# Mutating a minibinder against a bacterial HTH cro/C1-type domain-containing protein

The target is a bacterial HTH cro/C1-type domain-containing protein.

Target sequence: MNTKEVFGKRFKEIRKKFGYTQDKMAEIAGIEPQSISKIESGKNFPLLSNLDKIATKLGISLEDFFDYKHIETDENMRTEIVEIFDSLNIQDKQKLLRLARVLKI

Starting binder: GFEGLSPDQRRHLIYLYKREARRAEQSYNLAAEGVAGAREEVKRGEMTEEQAEDKFATLNKMRERKDATKANAEAKIAELQ

Predicted complex (target, then binder):
Amino acid sequence: MNTKEVFGKRFKEIRKKFGYTQDKMAEIAGIEPQSISKIESGKNFPLLSNLDKIATKLGISLEDFFDYKHIETDENMRTEIVEIFDSLNIQDKQKLLRLARVLKI
Amino acid sequence: GFEGLSPDQRRHLIYLYKREARRAEQSYNLAAEGVAGAREEVKRGEMTEEQAEDKFATLNKMRERKDATKANAEAKIAELQ
């Protein structure tokens, strides 16, 4: 996943945190809805001037758009699952495996 | 210190610091893209160098914090192992 795609996912995460549709986010930002869609899909990186305006209107800092929280790619999910498993004692490893088997069915 | 930790607590802390280091590195890289984008805005005349200077400072300060966060997390992992 390239950096624009990672940013797009973070941007979408923030929009959803505020409960906004793409159209509402575009209205708040004063830009076209298709610009929001292109940002979130990783096709465009927004002008920093526009990001600063959005952050101000949302009451968050510009930095919040660049603070990686959690990106659910297959590779990232696999990495975290392995890290979780490695952190568990044997009893909890067994519980995790039982839960995974339930989901498989 | 990490004195008095059970094996379970030790493993859990290692997981938390690994996650913190990974997230810090990704935030660092993301902010670097923001700095590169702002340089392109200046180059295209969409932002003056003065307008961009504050944004460079903000994002580069963030990068410094994330680099320090990653380094601290890695040091903690080494101590726990």
């Amino acid at each position: 996943m390239n950096t624009k795609e990672v940013f797009g996912k973070r941007f979408k995460e923030i929009r959803k945190k505020f409960g906004y549709t793409q159209d509402k986010m575009a209205e708040i930002a004063g830009i076209e809805p298709q610009s929001i869609s292109k940002i979130e899909s990783g096709k465009n990186f927004p002008l920093l001037s526009n990001l600063d305006k959005i952050a101000t209107k949302l009451g968050i800092s510009l930095e919040d758009f660049f603070d990686y929280k959690h990106i659910e790619t297959d590779e990232n999910m696999r990495t975290e699952i392995v890290e979780i498993f490695d952190s568990l004692n044997i009893q909890d490893k067994q519980k995790l495996l039982r839960l995974a088997r339930v989901l498989k069915i | 210190g990490f004195e008095g930790l059970s094996p379970d607590q030790r493993r859990h802390l290692i997981y938390l610091y690994k996650r913190e280091a990974r997230r810090a590195e990704q935030s660092y890289n993301l902010a670097a893209e923001g700095v590169a984008g702002a340089r392109e805005e200046v180059k295209r005349g969409e932002m003056t160098e003065e307008q961009a200077e504050d944004k460079f400072a903000t994002l580069n300060k963030m990068r410094e914090r994330k680099d320090a966060t990653k380094a601290n997390a890695e040091a903690k992992i080494a101590e726990l192992q």

Every structure and binding outcome here comes from computation, not measurement.

## P7G, Q26N and T58I

In the binder's first helix, P7 has no stable target contact and Q26 rests against the target's Y68. In its second helix, T58 grazes the target's E63. Does mutating all three loosen the binder's hold?

No, the predicted hold is about the same, so the starting design remains the reference, the best so far. G7 makes no lasting contact, N26 keeps Y68, and I58 meets the target's L62, while binder D8 loses its hydrogen bond to target N89. Small gains and losses may cancel.

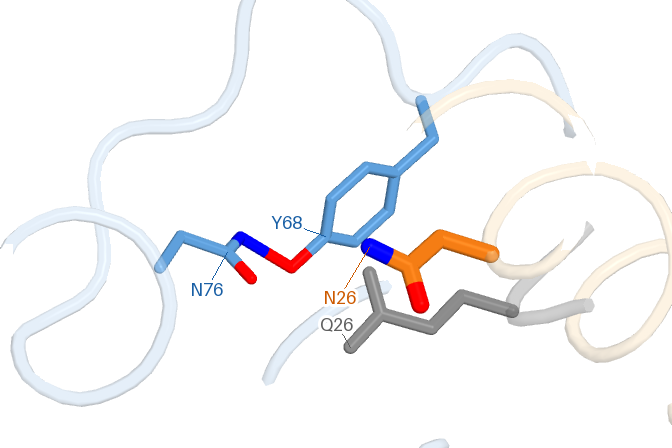
Q26N beside target Y68 and N76, with the old side chain gray, the new one orange and target residues blue. Dashes in these pictures mark polar contacts in a single prediction; a bond that most other predictions lack is treated as absent in the text.

## A31K

Binder A31, in the first helix, brushes the target's F66. How does A31K rank against the reference?

Below it in predicted binding, with no reliable docking. A long, charged lysine probably fits poorly beside that aromatic ring.

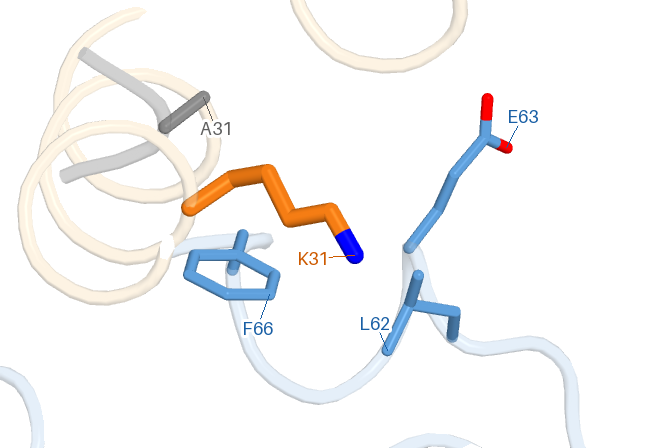
A31K laid onto the reference pose, with target L62, E63 and F66.

## E33D

Binder E33, further along that helix, lies against the target's T3 and F45. What does shortening it to aspartate do?

It leaves predicted binding essentially unchanged, and the reference stays. D33 keeps T3 but loses F45, suggesting that this contact is worth little.

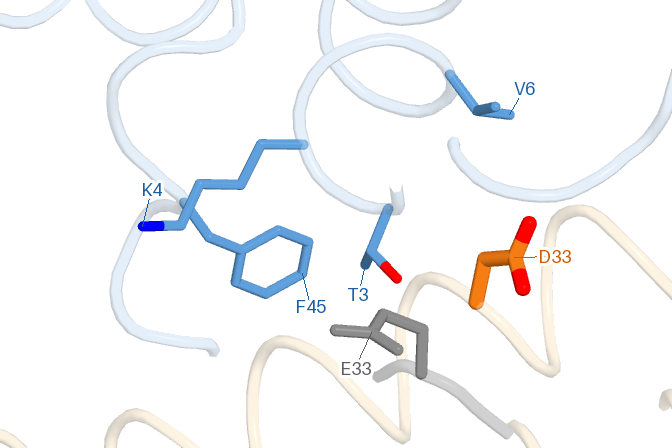
E33D with target T3, K4, V6 and F45.

## S27R, L30F and T58I

Binder S27 hydrogen-bonds to the target's D67 and the backbone of Y68. L30 sits against target V6, F7 and F66, and T58 skims E63. Do these mutations together compromise recognition?

No, predicted recognition improves, and this variant becomes the reference. The binder shifts, placing R27 along target E63, F66 and D67, F30 against T3, V6, F7 and F66, and I58 against L48 and S49. Binder A31 and V35 also settle onto target F66 and L48, though a few other contacts go.

Phenylalanine plausibly fills the hydrophobic patch better, and arginine suits the acidic residues beside it, but no single mutation can take the credit.

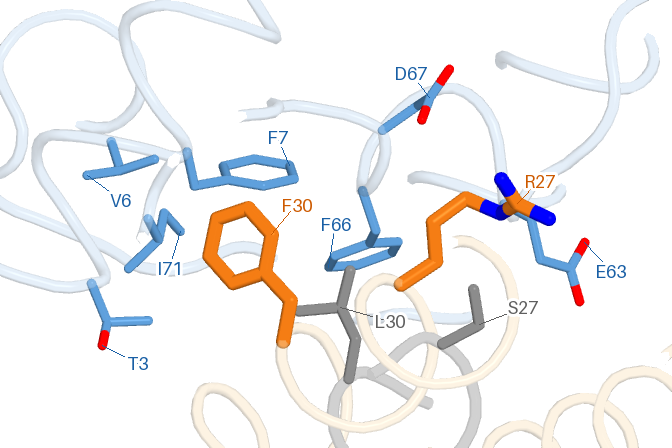
L30F and S27R with target T3, V6, F7, E63, F66, D67 and I71.

## H12Q

Binder H12, early in the first helix, has no persistent contact with the target. Does H12Q send binding up, down or nowhere?

Sharply down in the prediction, which finds no convincing placement for the binder. The contacts do not explain this loss.

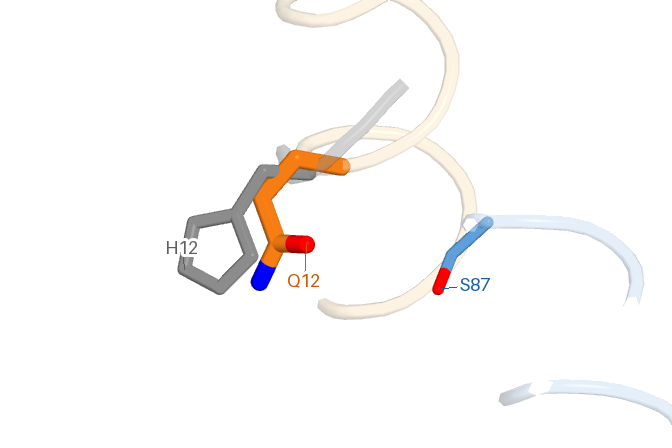
H12Q near target S87.

## V35P, Q51R and I58F

Binder V35 touches the target's L48 from the first helix. From the second, Q51 touches L47, and I58 touches L48 and S49. Does this trio weaken the grip?

Yes, the predicted grip is far weaker, and the bound arrangement is uncertain. Proline can disrupt a helix, and the larger arginine and phenylalanine could crowd the area around L48. Any of them might be responsible.

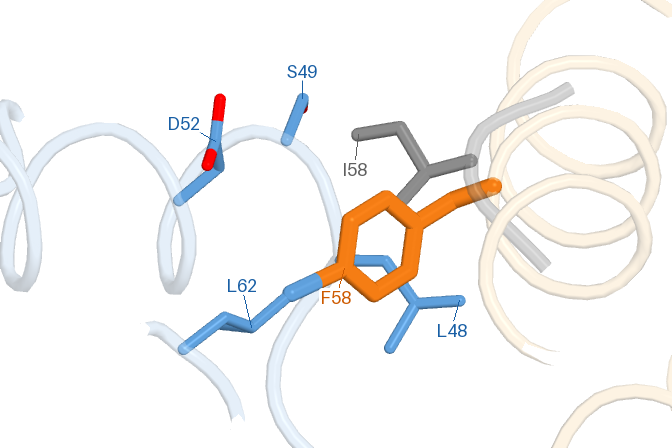
I58F with target L48, S49, D52 and L62.

## E33K

In the current reference, binder E33 only grazes the target's T3. Where does the charge-reversed E33K variant rank?

Above the reference in predicted binding, so K33 is carried forward. It too only grazes T3, so direct contacts do not account for the gain. A longer-range charge effect is possible, and would fit the neutral result for E33D, which keeps the negative charge.

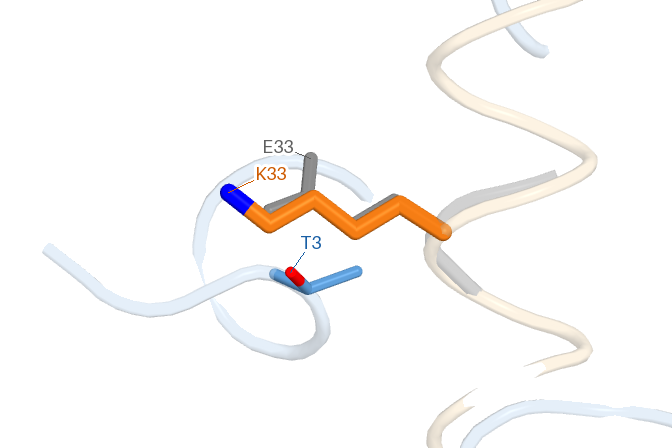
E33K beside target T3.

## R27Q

Binder R27 stretches along the target's E63, F66 and D67. What does glutamine here do to binding?

It severely impairs predicted binding, leaving no dependable model of the complex. Glutamine is shorter and uncharged, so this pose probably benefits from arginine's reach and its positive charge between acidic neighbors.

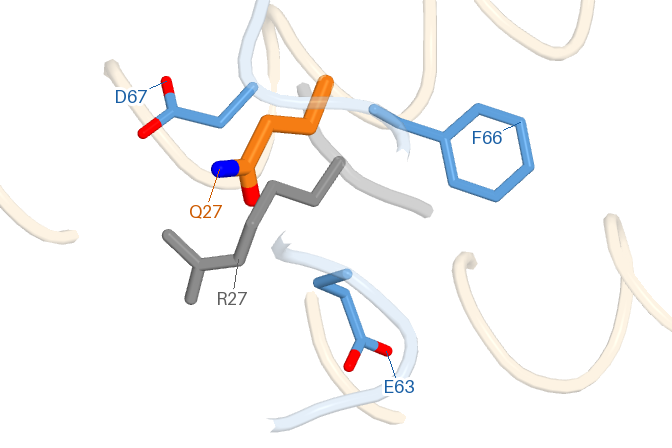
R27Q with target E63, F66 and D67.

## K55F

Binder K55, in the second helix, hydrogen-bonds to the backbone of P46 in a target loop and leans on L47. Does K55F compromise recognition?

Yes, predicted recognition suffers badly. F55 lies against target F45 instead, and the binder moves. R27 trades target F66 and D67 for S61 and D64, and Y15 loses its hydrogen bond to target E80. A phenyl ring cannot hydrogen-bond to the loop, which likely removes an anchor for the pose.

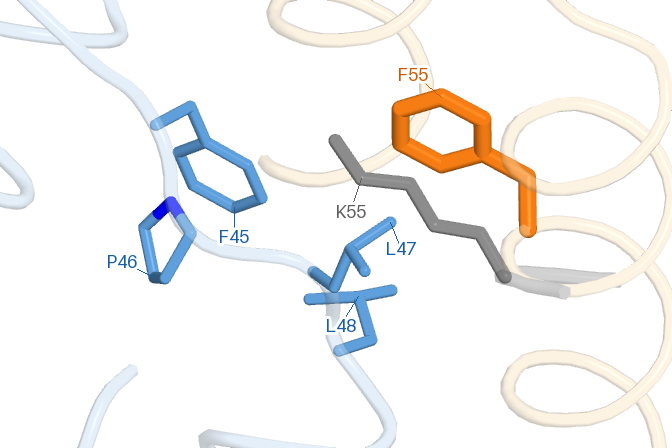
K55F with target F45, P46, L47 and L48.

## Q26D

Binder Q26 now makes only light contact, with the target's N76. Is binding up, down or flat with Q26D?

Far down, by prediction, with no trustworthy docking. The similarly short asparagine was tolerated in an earlier combination, so the likelier problem is a negative charge facing an acid-rich part of the target.

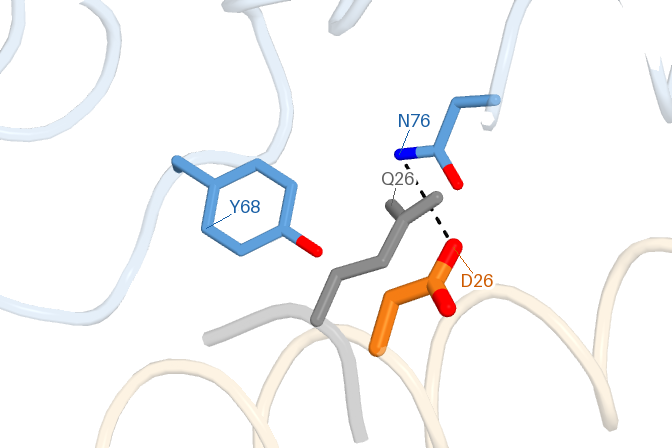
Q26D with target Y68 and N76.

## R19E, G34A and L59A

These binder positions all touch the target lightly: R19 at E80 and E83, G34 at T3 and F45, and L59 at L48. Does changing them together reduce the hold?

Yes, the predicted hold falls steeply, and no clear binding mode emerges. Repulsion between E19 and the target's glutamates is a reasonable suspect, but the alanines may contribute too.

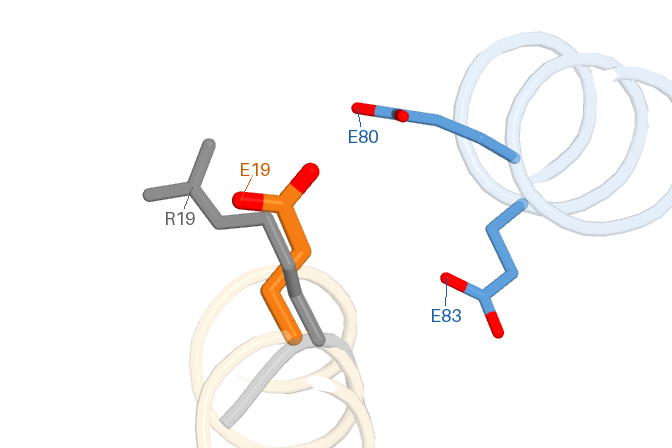
R19E laid onto the reference pose, with target E80 and E83.

## K18Y

Binder K18, in the first helix, rests against the target's E83. How does K18Y compare with the reference?

It ranks far below in predicted binding and cannot be placed reliably. Tyrosine presumably suits this acidic neighbor less well than a flexible, positive side chain.

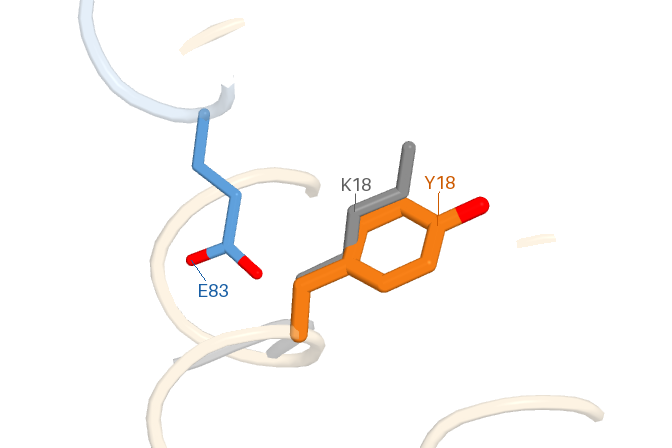
K18Y laid onto the reference pose, with target E83.

## K55Q

Binder K55 still touches the target's L47 and hydrogen-bonds to the P46 backbone. What does glutamine do here?

It greatly enhances predicted binding, and the variant becomes the reference. Q55 hydrogen-bonds to the backbone of both P46 and L48 while nestling against L47 and L48. Elsewhere, binder Q26 regains target Y68 and R27 leaves D67.

An amide can both donate and accept hydrogen bonds, whereas lysine's side chain only donates. That probably makes glutamine a better match for the exposed backbone where the target's loop enters a helix.

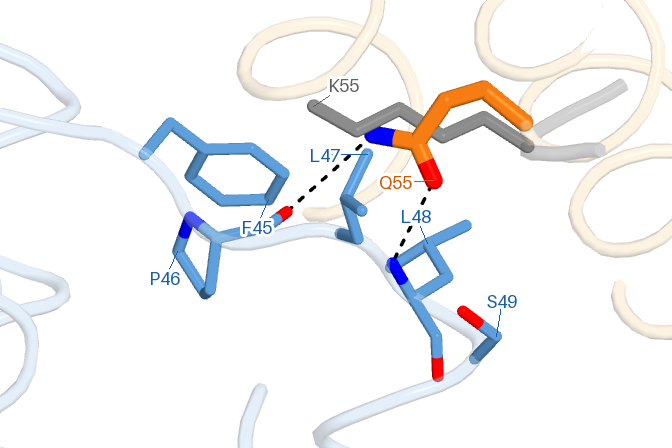
K55Q with target F45, P46, L47, L48 and S49.

## M62H

Binder M62, in the second helix, fits against the target's L62, E63 and F66. Does M62H compromise recognition?

Yes, predicted recognition is poorer. H62 keeps only E63, while binder R27 regains target D67 and Q26 loses Y68. The rigid, more polar ring apparently cannot follow the hydrophobic surface as methionine does.

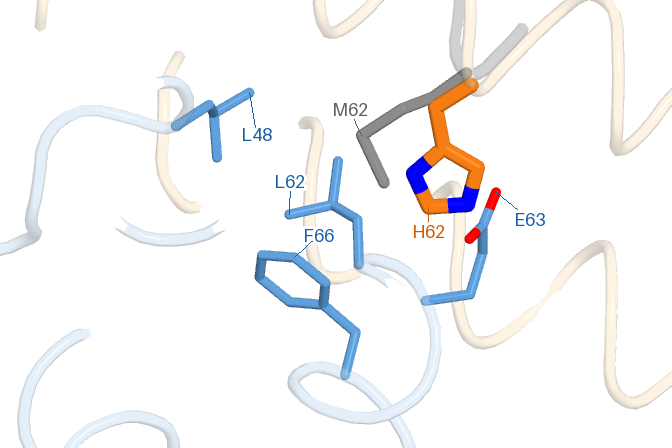
M62H with target L48, L62, E63 and F66.

## Q55E

Binder Q55 bonds to the target backbone at P46 and L48 and touches L47 and L48. Up, down or flat for Q55E?

Flat in the prediction, so Q55 stays. E55 keeps the leucine contacts and the L48 backbone bond, loses P46, and bonds to both the backbone and side chain of S49. Binder F30 also slips off target T3 and V6. Accepting hydrogen bonds at the start of the target's helix seems to make up for the losses.

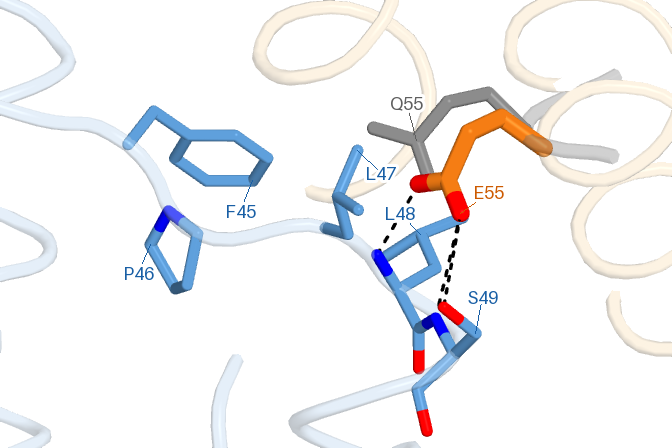
Q55E with target F45, P46, L47, L48 and S49.

## R22M

Binder R22, in the first helix, lies against the target's T79 and E80 and forms salt bridges with E80 and E83. Does R22M loosen the hold?

No, the predicted hold is about equal, and R22 is retained. M22 touches only T79, while binder R27 picks up target D67. The salt bridges may add little, perhaps because water competes for them or nearby K18 and R19 still supply positive charge.

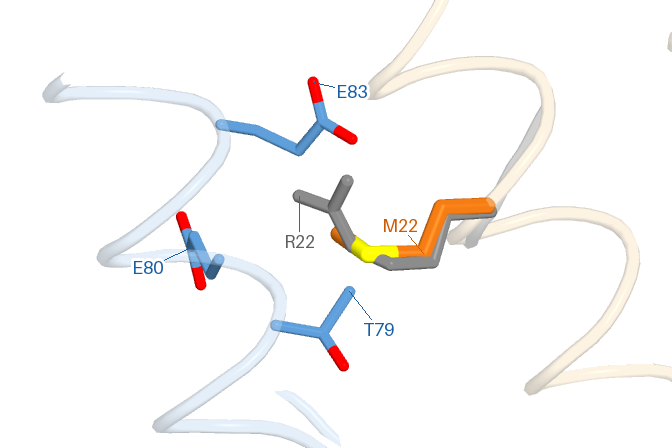
R22M with target T79, E80 and E83.

## Y15W, F30A and G34W

Binder Y15 hydrogen-bonds to the target's E80 and lies along E83, I84 and S87. F30 covers target T3, V6, F7, F66 and I71, while G34 skims T3 and F45. Where does this triple variant rank?

Below the reference in predicted binding. W15 keeps the packing but loses the hydrogen bond. A30 reaches just F66 and Y68, and W34 spreads over T3, F7, F45 and F66. Binder Q55 also loses its bond to target P46.

W34 seems to take over part of the patch that F30 vacates without offsetting all the losses, though the individual effects cannot be separated.

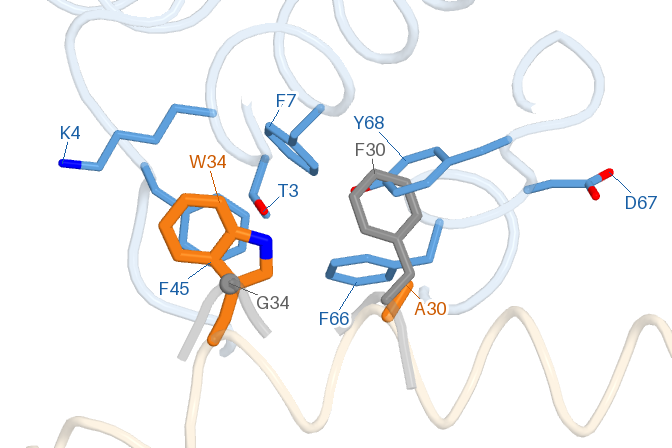
F30A and G34W with target T3, K4, F7, F45, F66, D67 and Y68.

## D8S, K18N and A31N

In the binder's first helix, D8 brushes the target's N89, K18 meets E83, and A31 sits against F66. What do these mutations do to binding?

They strongly impair predicted binding, and no credible complex results. N18 removes a positive charge beside E83, and N31 puts a polar group against an aromatic ring. Both would fit the earlier results for K18Y and A31K, but neither is isolated here.

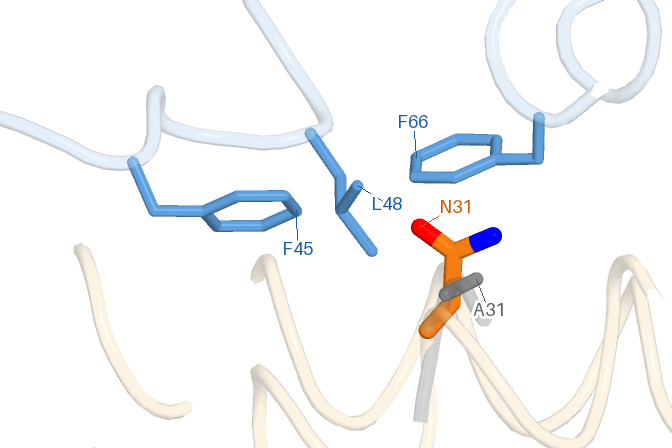
A31N laid onto the reference pose, with target F45, L48 and F66.

## K18R

Binder K18 lies against the target's E83. Does switching to arginine compromise recognition?

No, predicted recognition is essentially unaffected, and K18 stays. R18 keeps the E83 contact, while binder R27 gains target D67 and Q26 loses Y68. Alongside K18Y, this suggests that the position needs a flexible, positive side chain, and either one will do.

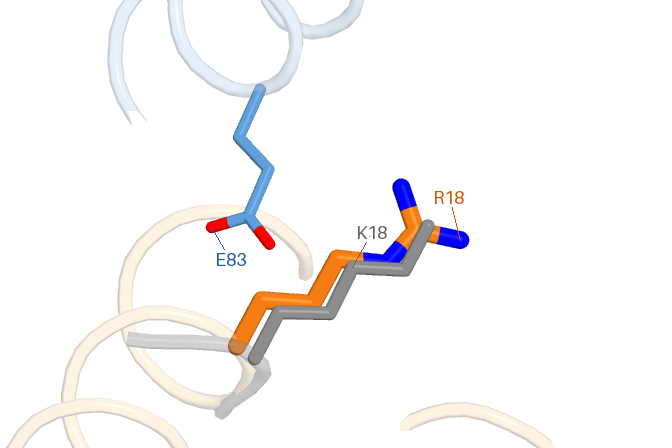
K18R beside target E83.

## The final design and what the target wants

The best design carries S27R, L30F, E33K, K55Q and T58I. Its predicted binding is far better than the starting binder's, and its interface is modelled with confidence.

Final binder: GFEGLSPDQRRHLIYLYKREARRAEQRYNFAAKGVAGAREEVKRGEMTEEQAEDQFAILNKMRERKDATKANAEAKIAELQ

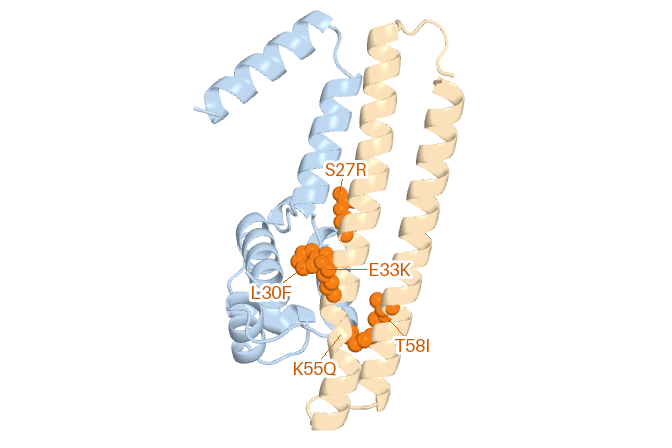
The final complex, with the target pale blue, the binder pale orange and side chains that differ from the start as orange spheres.

The predictions favor hydrophobic coverage around the target's F66. Binder F30 spans it and the neighboring V6, F7 and I71, with small A31 and flexible, nonpolar M62 alongside. V35 and I58 continue that coverage over target L48.

At the target's P46 to S49 backbone, they favor a hydrogen-bonding side chain at binder position 55. Glutamine gives the clearest predicted gain from a single mutation, and glutamate does about as well.

Facing the target's acidic residues, they favor positive charge: arginine at binder position 27 near E63, and lysine or arginine at 18 near E83. Binder Y15 bonds to target E80 and R65 pairs with E63, though neither is tested alone, while R22's salt bridges appear dispensable. K33 and H12 are also preferred, for reasons their contacts do not reveal.

The models argue against an acid at binder position 26, aromatic rings at 18 and 55, lysine at 31, histidine at 62, and glutamine at 12 or 27. An acid at 19, asparagine at 31 and proline at 35 are also suspect, but appear only in combination with other mutations.